Design review of a minibinder against a Prevotellaceae lipocalin-like protein

The target is a lipocalin-like domain-containing protein from a Prevotellaceae bacterium.

Target sequence: MKKSLLFFATISLLFFTACTSRKNDSATSGEVERTETSADAKPVADSTLYGTATDDWGMSTFAVKTADGREVQLVRTHNDGTSAKIYGDLTPGNAYALTTTDNGTALAIAINLTQLKQVVRSGFKIVNGQLLLPRSNGEEPVEILKLNADSLVAKGQTTVYRFGKNKH

Starting binder sequence: DDYYYTLEVFENGKWIQYIMIGGEWYPIEVIDGKKFARVPVDEDDDSEYYAYELDKNYRIINSYYYS

Here is the predicted structure of the unmutated complex.
Amino acid sequence: MKKSLLFFATISLLFFTACTSRKNDSATSGEVERTETSADAKPVADSTLYGTATDDWGMSTFAVKTADGREVQLVRTHNDGTSAKIYGDLTPGNAYALTTTDNGTALAIAINLTQLKQVVRSGFKIVNGQLLLPRSNGEEPVEILKLNADSLVAKGQTTVYRFGKNKH
Amino acid sequence: DDYYYTLEVFENGKWIQYIMIGGEWYPIEVIDGKKFARVPVDEDDDSEYYAYELDKNYRIINSYYYS
């Protein structure tokens, strides 16, 4: 086997290993905090809400229980006629990252963190409902195209990510 | 249940495939028509590694040690 093989593999590994080894606890806990950026003049307050889905909601609503025991029930349709963006299955007992709209009465974005953690298996962050995937030169915002118990398809500006959980 | 985890990334006009080994993502490389994933023995020492040969179902079928 040739020495050039080692050099190439080491470079590729650094893109993903560095992201997982330095920040593996921030996004997997589901409590994403503001990253301190001294060079950026625009502070970003993270309004993402975290909770565990209850079993007392229906087709037009969704409800979670936060860590302090409060139940937050939200409607899925908005005053402007648009609807919540829901990524992953709505499953009682799963953990979610949420954003709200309409003065906190409506669900804007829901991401099933239980499914996301099972599929990605490495570090990620969520800031204001935006999924950020680690890169060697920082973090890449991505649009979730598909999320379920077995897969994530996500799109960055010039990238596409396909994560899979596969049964032997 | 026995699971394995995969990642494909499209970038720069091509797809690069990754396999998870021991909790970390490793790129899959094709050398002489065979698929490999290289796993360093020590994260701080890139001169010592295992090369795992993969079949088309992403199973490890051979391992090779280099130092």

All structures and binding outcomes here are computer predictions, and none has been measured.

The first design makes the substitution E8R in the starting binder, which is the template until something improves on it. Predicted binding is essentially unchanged. Binder E8, in the first strand, has both a backbone hydrogen bond and a salt bridge with target R162. Arginine keeps the backbone bond and loses the salt bridge, while binder L7 gains contact with target Y161. The salt bridge appears dispensable, and the template stays as it is.

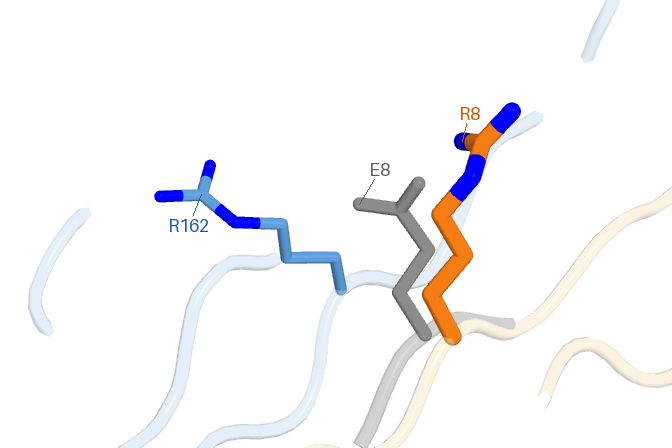
E8R beside target R162, with the old side chain in gray, the new one in orange and the target in blue. Dashes in these pictures mark polar contacts in a single prediction; only those that persist from model to model count as bonds in the text.

E8D and M20F are made together, and predicted binding is improved. The shorter aspartate keeps the backbone bond to target R162 without the salt bridge. In the second strand, F20 lies against target R121 as methionine did, and a flat ring may suit an arginine better. The pose shifts, so that binder Y4 reaches target K167 in place of binder D1, and binder L7 meets target Y161. Neither substitution can be credited alone. Both are carried forward in the new template.

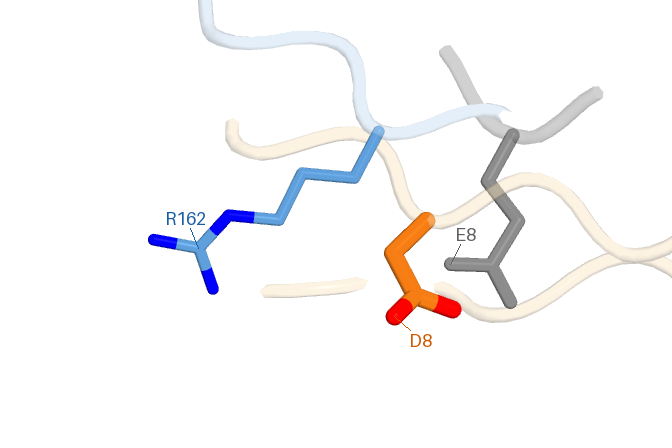
E8D and target R162.

Y4M with L7F is predicted to be severely damaging. Methionine retains the backbone bonds to target N166 and the contact with H168, but loses the tyrosine's packing against target N166 and K167. The phenylalanine at binder position 7 keeps target Y161 and F163 and adds F15, while binder F10 loses its side-chain contact with target V160. Losing one ring or making room for the other could disturb the paired strands, and smaller gains elsewhere do not make up for it. Both are discarded.

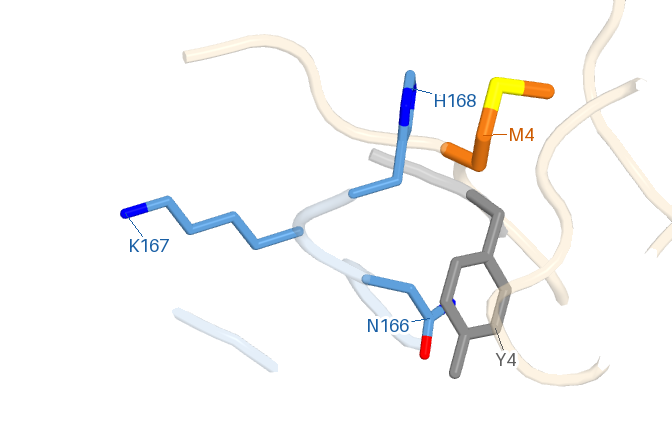
Y4M with target N166, K167 and H168.

With E24D and R59F, predicted affinity is lower. Binder position 24, in the third strand, has no lasting target contact as either acid. In a loop, F59 rests against target H168 just as arginine did. Binder Y4 loses its contact with target K167 as the pose shifts, but the contacts offer little explanation and do not single out either substitution. The template is retained.

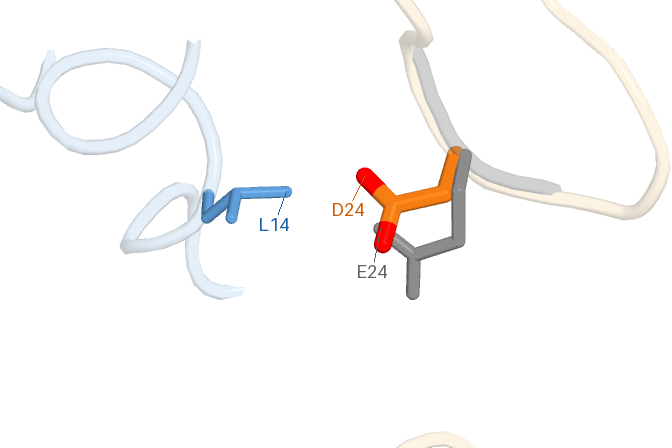
E24D near target L14, with the old binder overlaid on the new pose.

Y5E is computed to be unfavorable. Binder Y5 lies against target R121 and K165, whose long side chains offer good surfaces for a ring. Glutamate stays against R121 and forms a salt bridge with it, but no longer touches K165, and neighboring binder Y4 loses a hydrogen bond to target N166. Spanning both basic residues seems to be worth more than pairing charges with one, and the tyrosine stays.

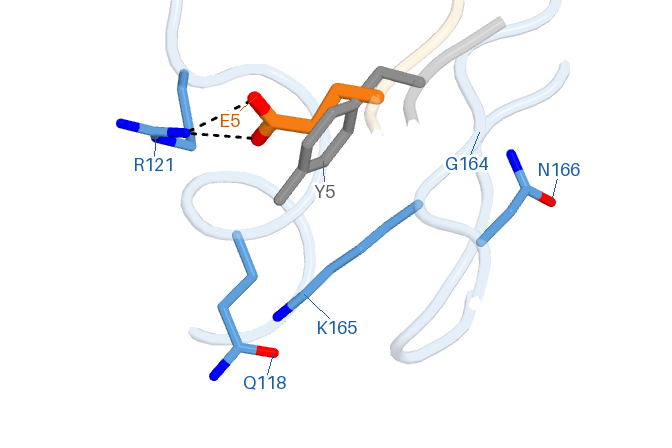
Y5E among target Q118, R121, G164, K165 and N166.

D8L reduces predicted binding. Leucine makes the same backbone bond to target R162 as aspartate, so the contacts do not explain the loss. Glutamate, arginine and aspartate have all been accommodated here, which suggests that this position prefers a polar side chain, of either charge, to a hydrophobic one. The template keeps D8.

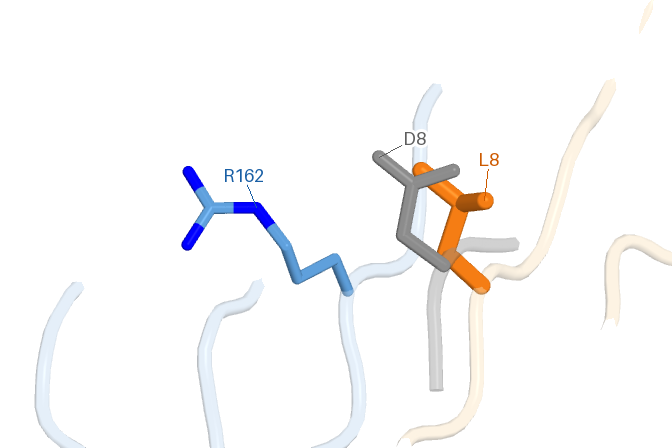
D8L and target R162.

P27A, in the binder's third strand, is predicted to be tolerated. Neither proline nor alanine is in regular contact with the target. The pose moves enough for binder E29 and I31 to meet F8 in the target's N-terminal helical segment, but this extra contact brings no predicted gain. The substitution is not carried forward.

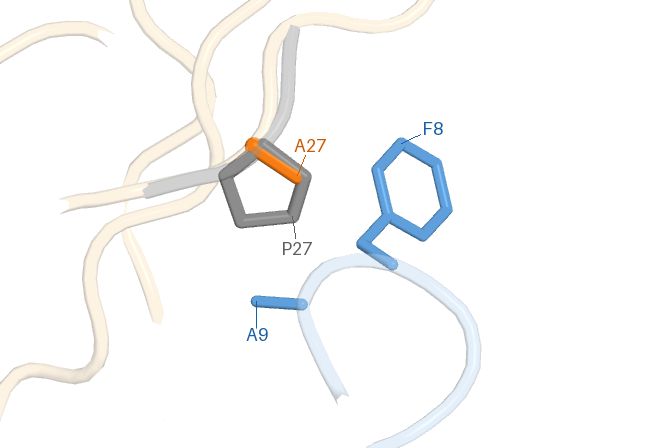
P27A near target F8 and A9, with the old binder overlaid on the new pose.

W15I leaves predicted binding about the same. The tryptophan, in the binder's second strand, covers target V160 and R162, and the smaller isoleucine loses both contacts. Meanwhile binder E11 gains hydrogen bonds to target T158 and T159. Either these compensate or the tryptophan contributes less than its size suggests. With no improvement, the template keeps W15.

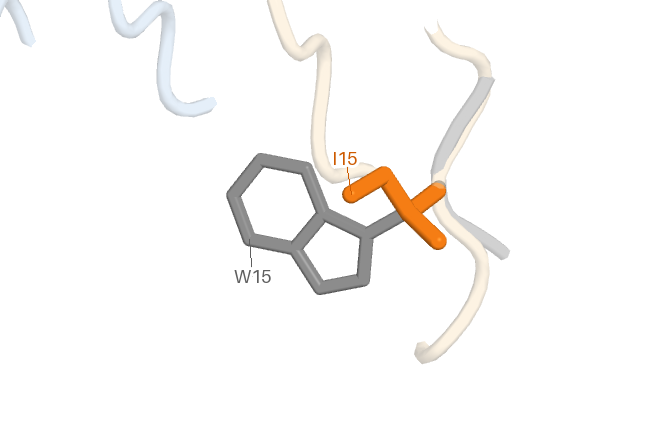
W15I, with the old binder overlaid on the new pose and no target residue close enough to be drawn.

For Y3T, predicted affinity is lower. Binder Y3 sits at the start of the first strand and extends along target K165, N166 and K167. Threonine reaches only K165. Although threonine is generally comfortable in a strand, it is probably too short to replace the surface that the ring lays along this lysine-rich stretch. Y3 remains in the template.

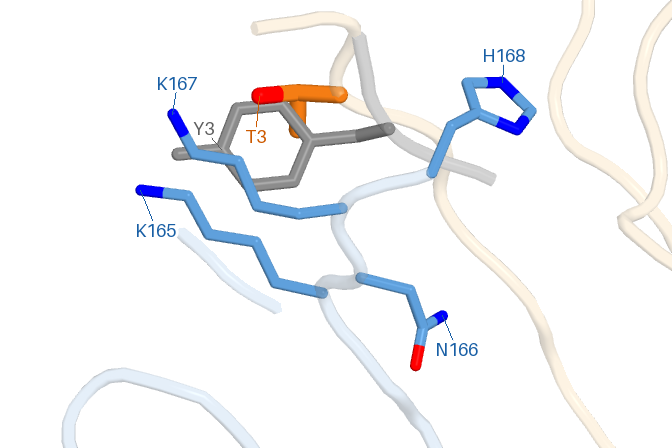
Y3T alongside target K165, N166, K167 and H168.

W25Y is predicted to be advantageous. In the binder's third strand, tryptophan lies against target R121 and F163 and hydrogen bonds to S122. Tyrosine keeps the R121 and F163 contacts, packs against S122, and hydrogen bonds to the backbone of R121 instead. A smaller ring tipped with a hydroxyl seems to fit this target loop better, and a backbone partner may anchor it more firmly than a rotatable serine side chain. W25Y joins E8D and M20F in the template.

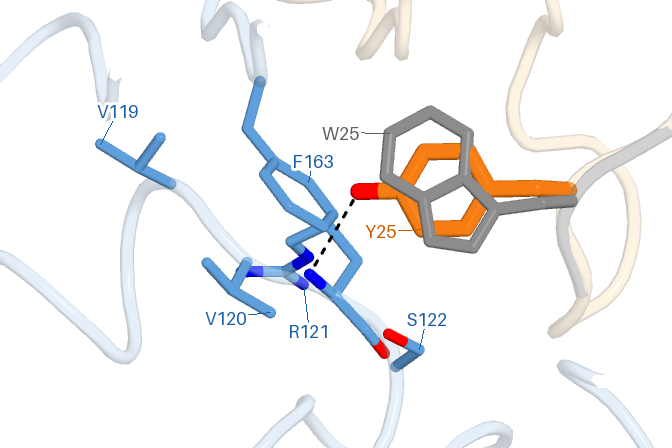
W25Y with target V119, V120, R121, S122 and F163, the old binder overlaid on the new pose.

F10Y makes no real difference to predicted binding. Both rings rest on target V160, and the backbone hydrogen bond to that residue persists. The added hydroxyl finds no target partner, so the two aromatics appear interchangeable at this end of the first strand. The template keeps F10.

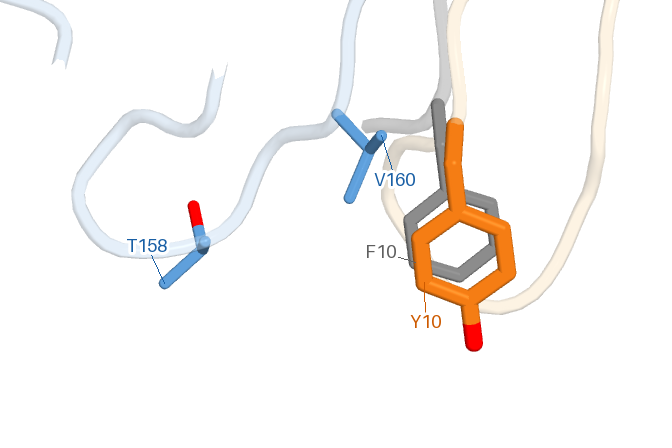
F10Y beside target T158 and V160.

The combination of E11D and Y18I is computed to be unfavorable. Aspartate preserves the glutamate's salt bridge with target R135 and its contact with T159. Binder Y18, in the second strand, only grazes target S12 and L13, and isoleucine loses even that. So little changes at the interface that the cause is unclear. A shorter reach to R135 or poorer packing within the binder could contribute. Neither substitution is kept.

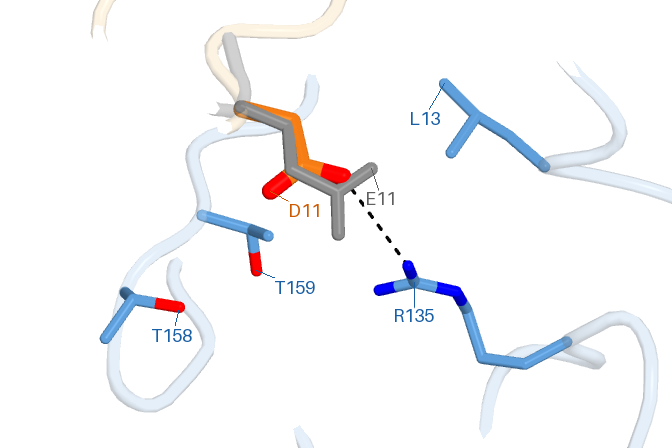
E11D with target L13, R135, T158 and T159.

Y5V greatly reduces predicted binding. Valine loses the tyrosine's contacts with target R121 and K165 and touches F163 instead, with the binder in a different pose. Glutamate, which still reached R121, was less damaging. Together these results suggest that binder position 5 helps set the pose by bridging the target's R121 loop and its C-terminal strand, which a short branched side chain cannot do. The template is unchanged.

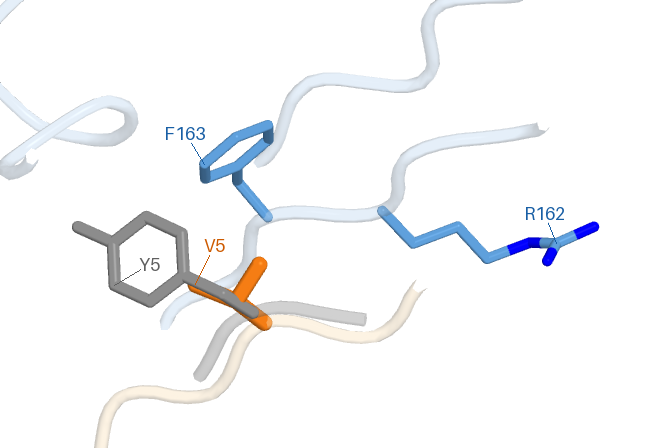
Y5V near target R162 and F163, with the old binder overlaid on the new pose.

R59I is predicted to be tolerated. Isoleucine takes over the arginine's contact with target H168, so a positive charge seems unnecessary in this binder loop. Binder R38 loses its contact with target F7 at no evident cost. Phenylalanine also reached H168, but came with E24D, so its part in that earlier decline remains unresolved. The template keeps R59.

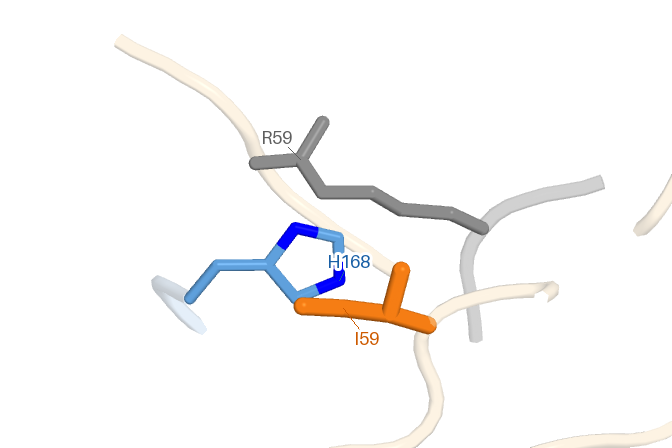
R59I and target H168.

With E24M and N57Q, predicted binding is about unchanged. Methionine brushes target L13, where glutamate had no lasting contact. Binder N57 only skims target H168, whereas Q57 makes a hydrogen bond with it that involves the backbone. Binder D1 regains target K167, and binder R38 loses target F7. These exchanges at the margins bring no net benefit, and neither substitution is adopted.

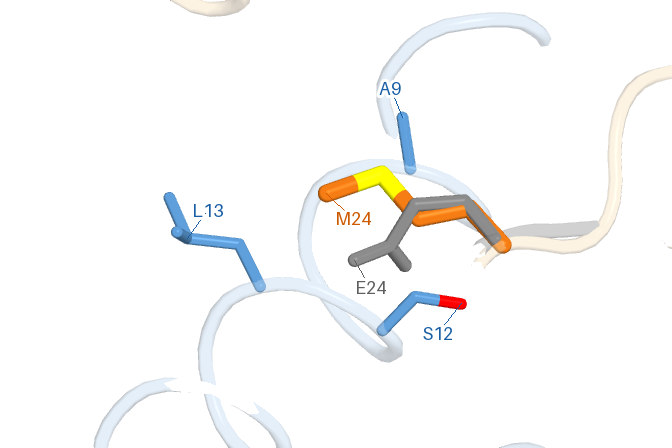
E24M near target A9, S12 and L13, with the old binder overlaid on the new pose.

Y26D with Y66R is computed to be strongly unfavorable, and the binder can no longer be placed reliably on the target. Neither tyrosine, in the binder's third and seventh strands, has a steady target contact in the template, so lost contacts do not explain the result. One or both rings may support the binder's own fold, which charged replacements could upset, particularly aspartate with its poor fit to strands. Both tyrosines stay.

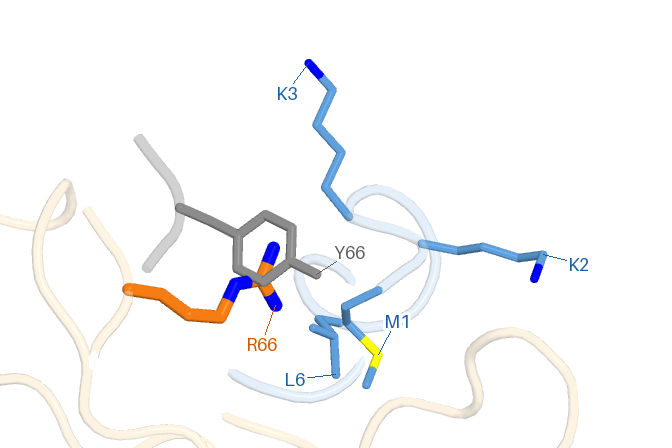
Y66R near target M1, K2, K3 and L6, with the variant overlaid on the template's pose.

Y5H leaves predicted affinity about where it was. Histidine preserves the tyrosine's contacts with target R121 and K165 and adds a hydrogen bond to the backbone of Q118. It is the only replacement tried here that has a ring and touches both basic residues, and the only one that is tolerated. This supports the inference that the position needs a flat side chain spanning the two. The added bond gives no clear advantage, so Y5 stays.

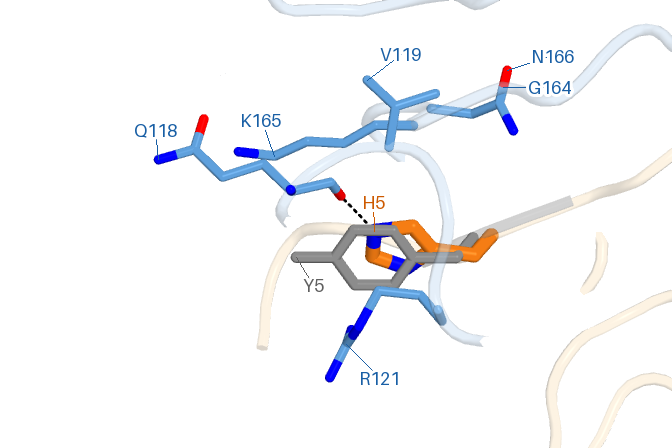
Y5H among target Q118, V119, R121, G164, K165 and N166.

F10D with E11D lowers predicted affinity sharply and leaves no dependable pose. In the template, binder F10 packs against target V160 and bonds to its backbone, while binder E11 pairs with target R135. E11D was compatible with a bound pose when combined with Y18I, so suspicion falls on replacing the ring beside V160 with a small charged group. F10D is not tested alone, however, and the adjacent aspartates may weaken the strand jointly. Both are discarded.

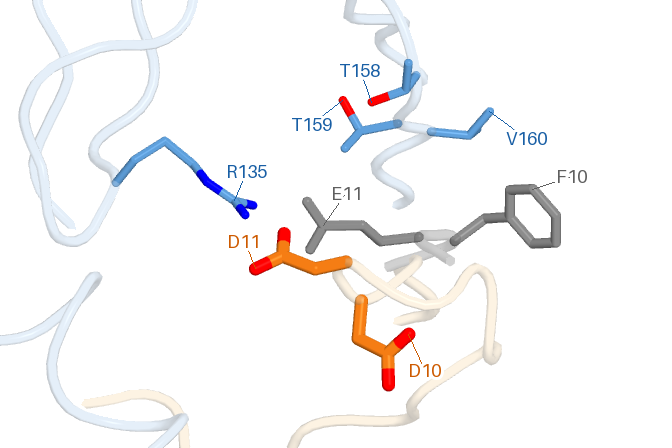
F10D and E11D near target R135, T158, T159 and V160, with the variant overlaid on the template's pose.

The best design overall is the template carrying E8D, M20F and W25Y. Its predicted binding is much better than that of the starting binder, and its interface is modelled with confidence.

Final binder sequence: DDYYYTLDVFENGKWIQYIFIGGEYYPIEVIDGKKFARVPVDEDDDSEYYAYELDKNYRIINSYYYS

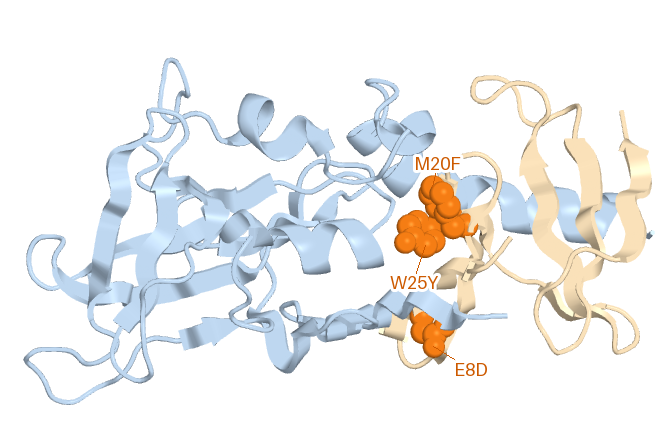
The final complex, with the target in pale blue, the binder in pale orange and the side chains that differ from the start as orange spheres.

The predictions favor a binder that pairs a strand with the target's C-terminal strand. Binder positions 2, 4, 6, 8 and 10 make backbone hydrogen bonds with target H168, N166, G164, R162 and V160, respectively. Along this strand they favor tyrosine at position 3 against target K165 to K167, tyrosine or histidine at 5 across target R121 and K165, and phenylalanine or tyrosine at 10 on target V160. Position 8 appears to want a polar side chain but needs no salt bridge. Binder Y4, L7 and E11 are best left in place, although each was changed only alongside another substitution.

Beyond that strand, the predictions favor tyrosine at binder position 25, against target R121, S122 and F163. F20 also meets target R121, but its benefit is not separated from that of D8. Binder positions 15, 27 and 59 each accept an aliphatic replacement, and added contacts with the target's N-terminal segment bring no evident gain. The changes to avoid are trading the rings at binder positions 3 and 5 for small or acidic side chains, placing leucine at 8, putting aspartates at both 10 and 11, and replacing Y26 and Y66 together with charged residues, even though those tyrosines make no steady contact with the target.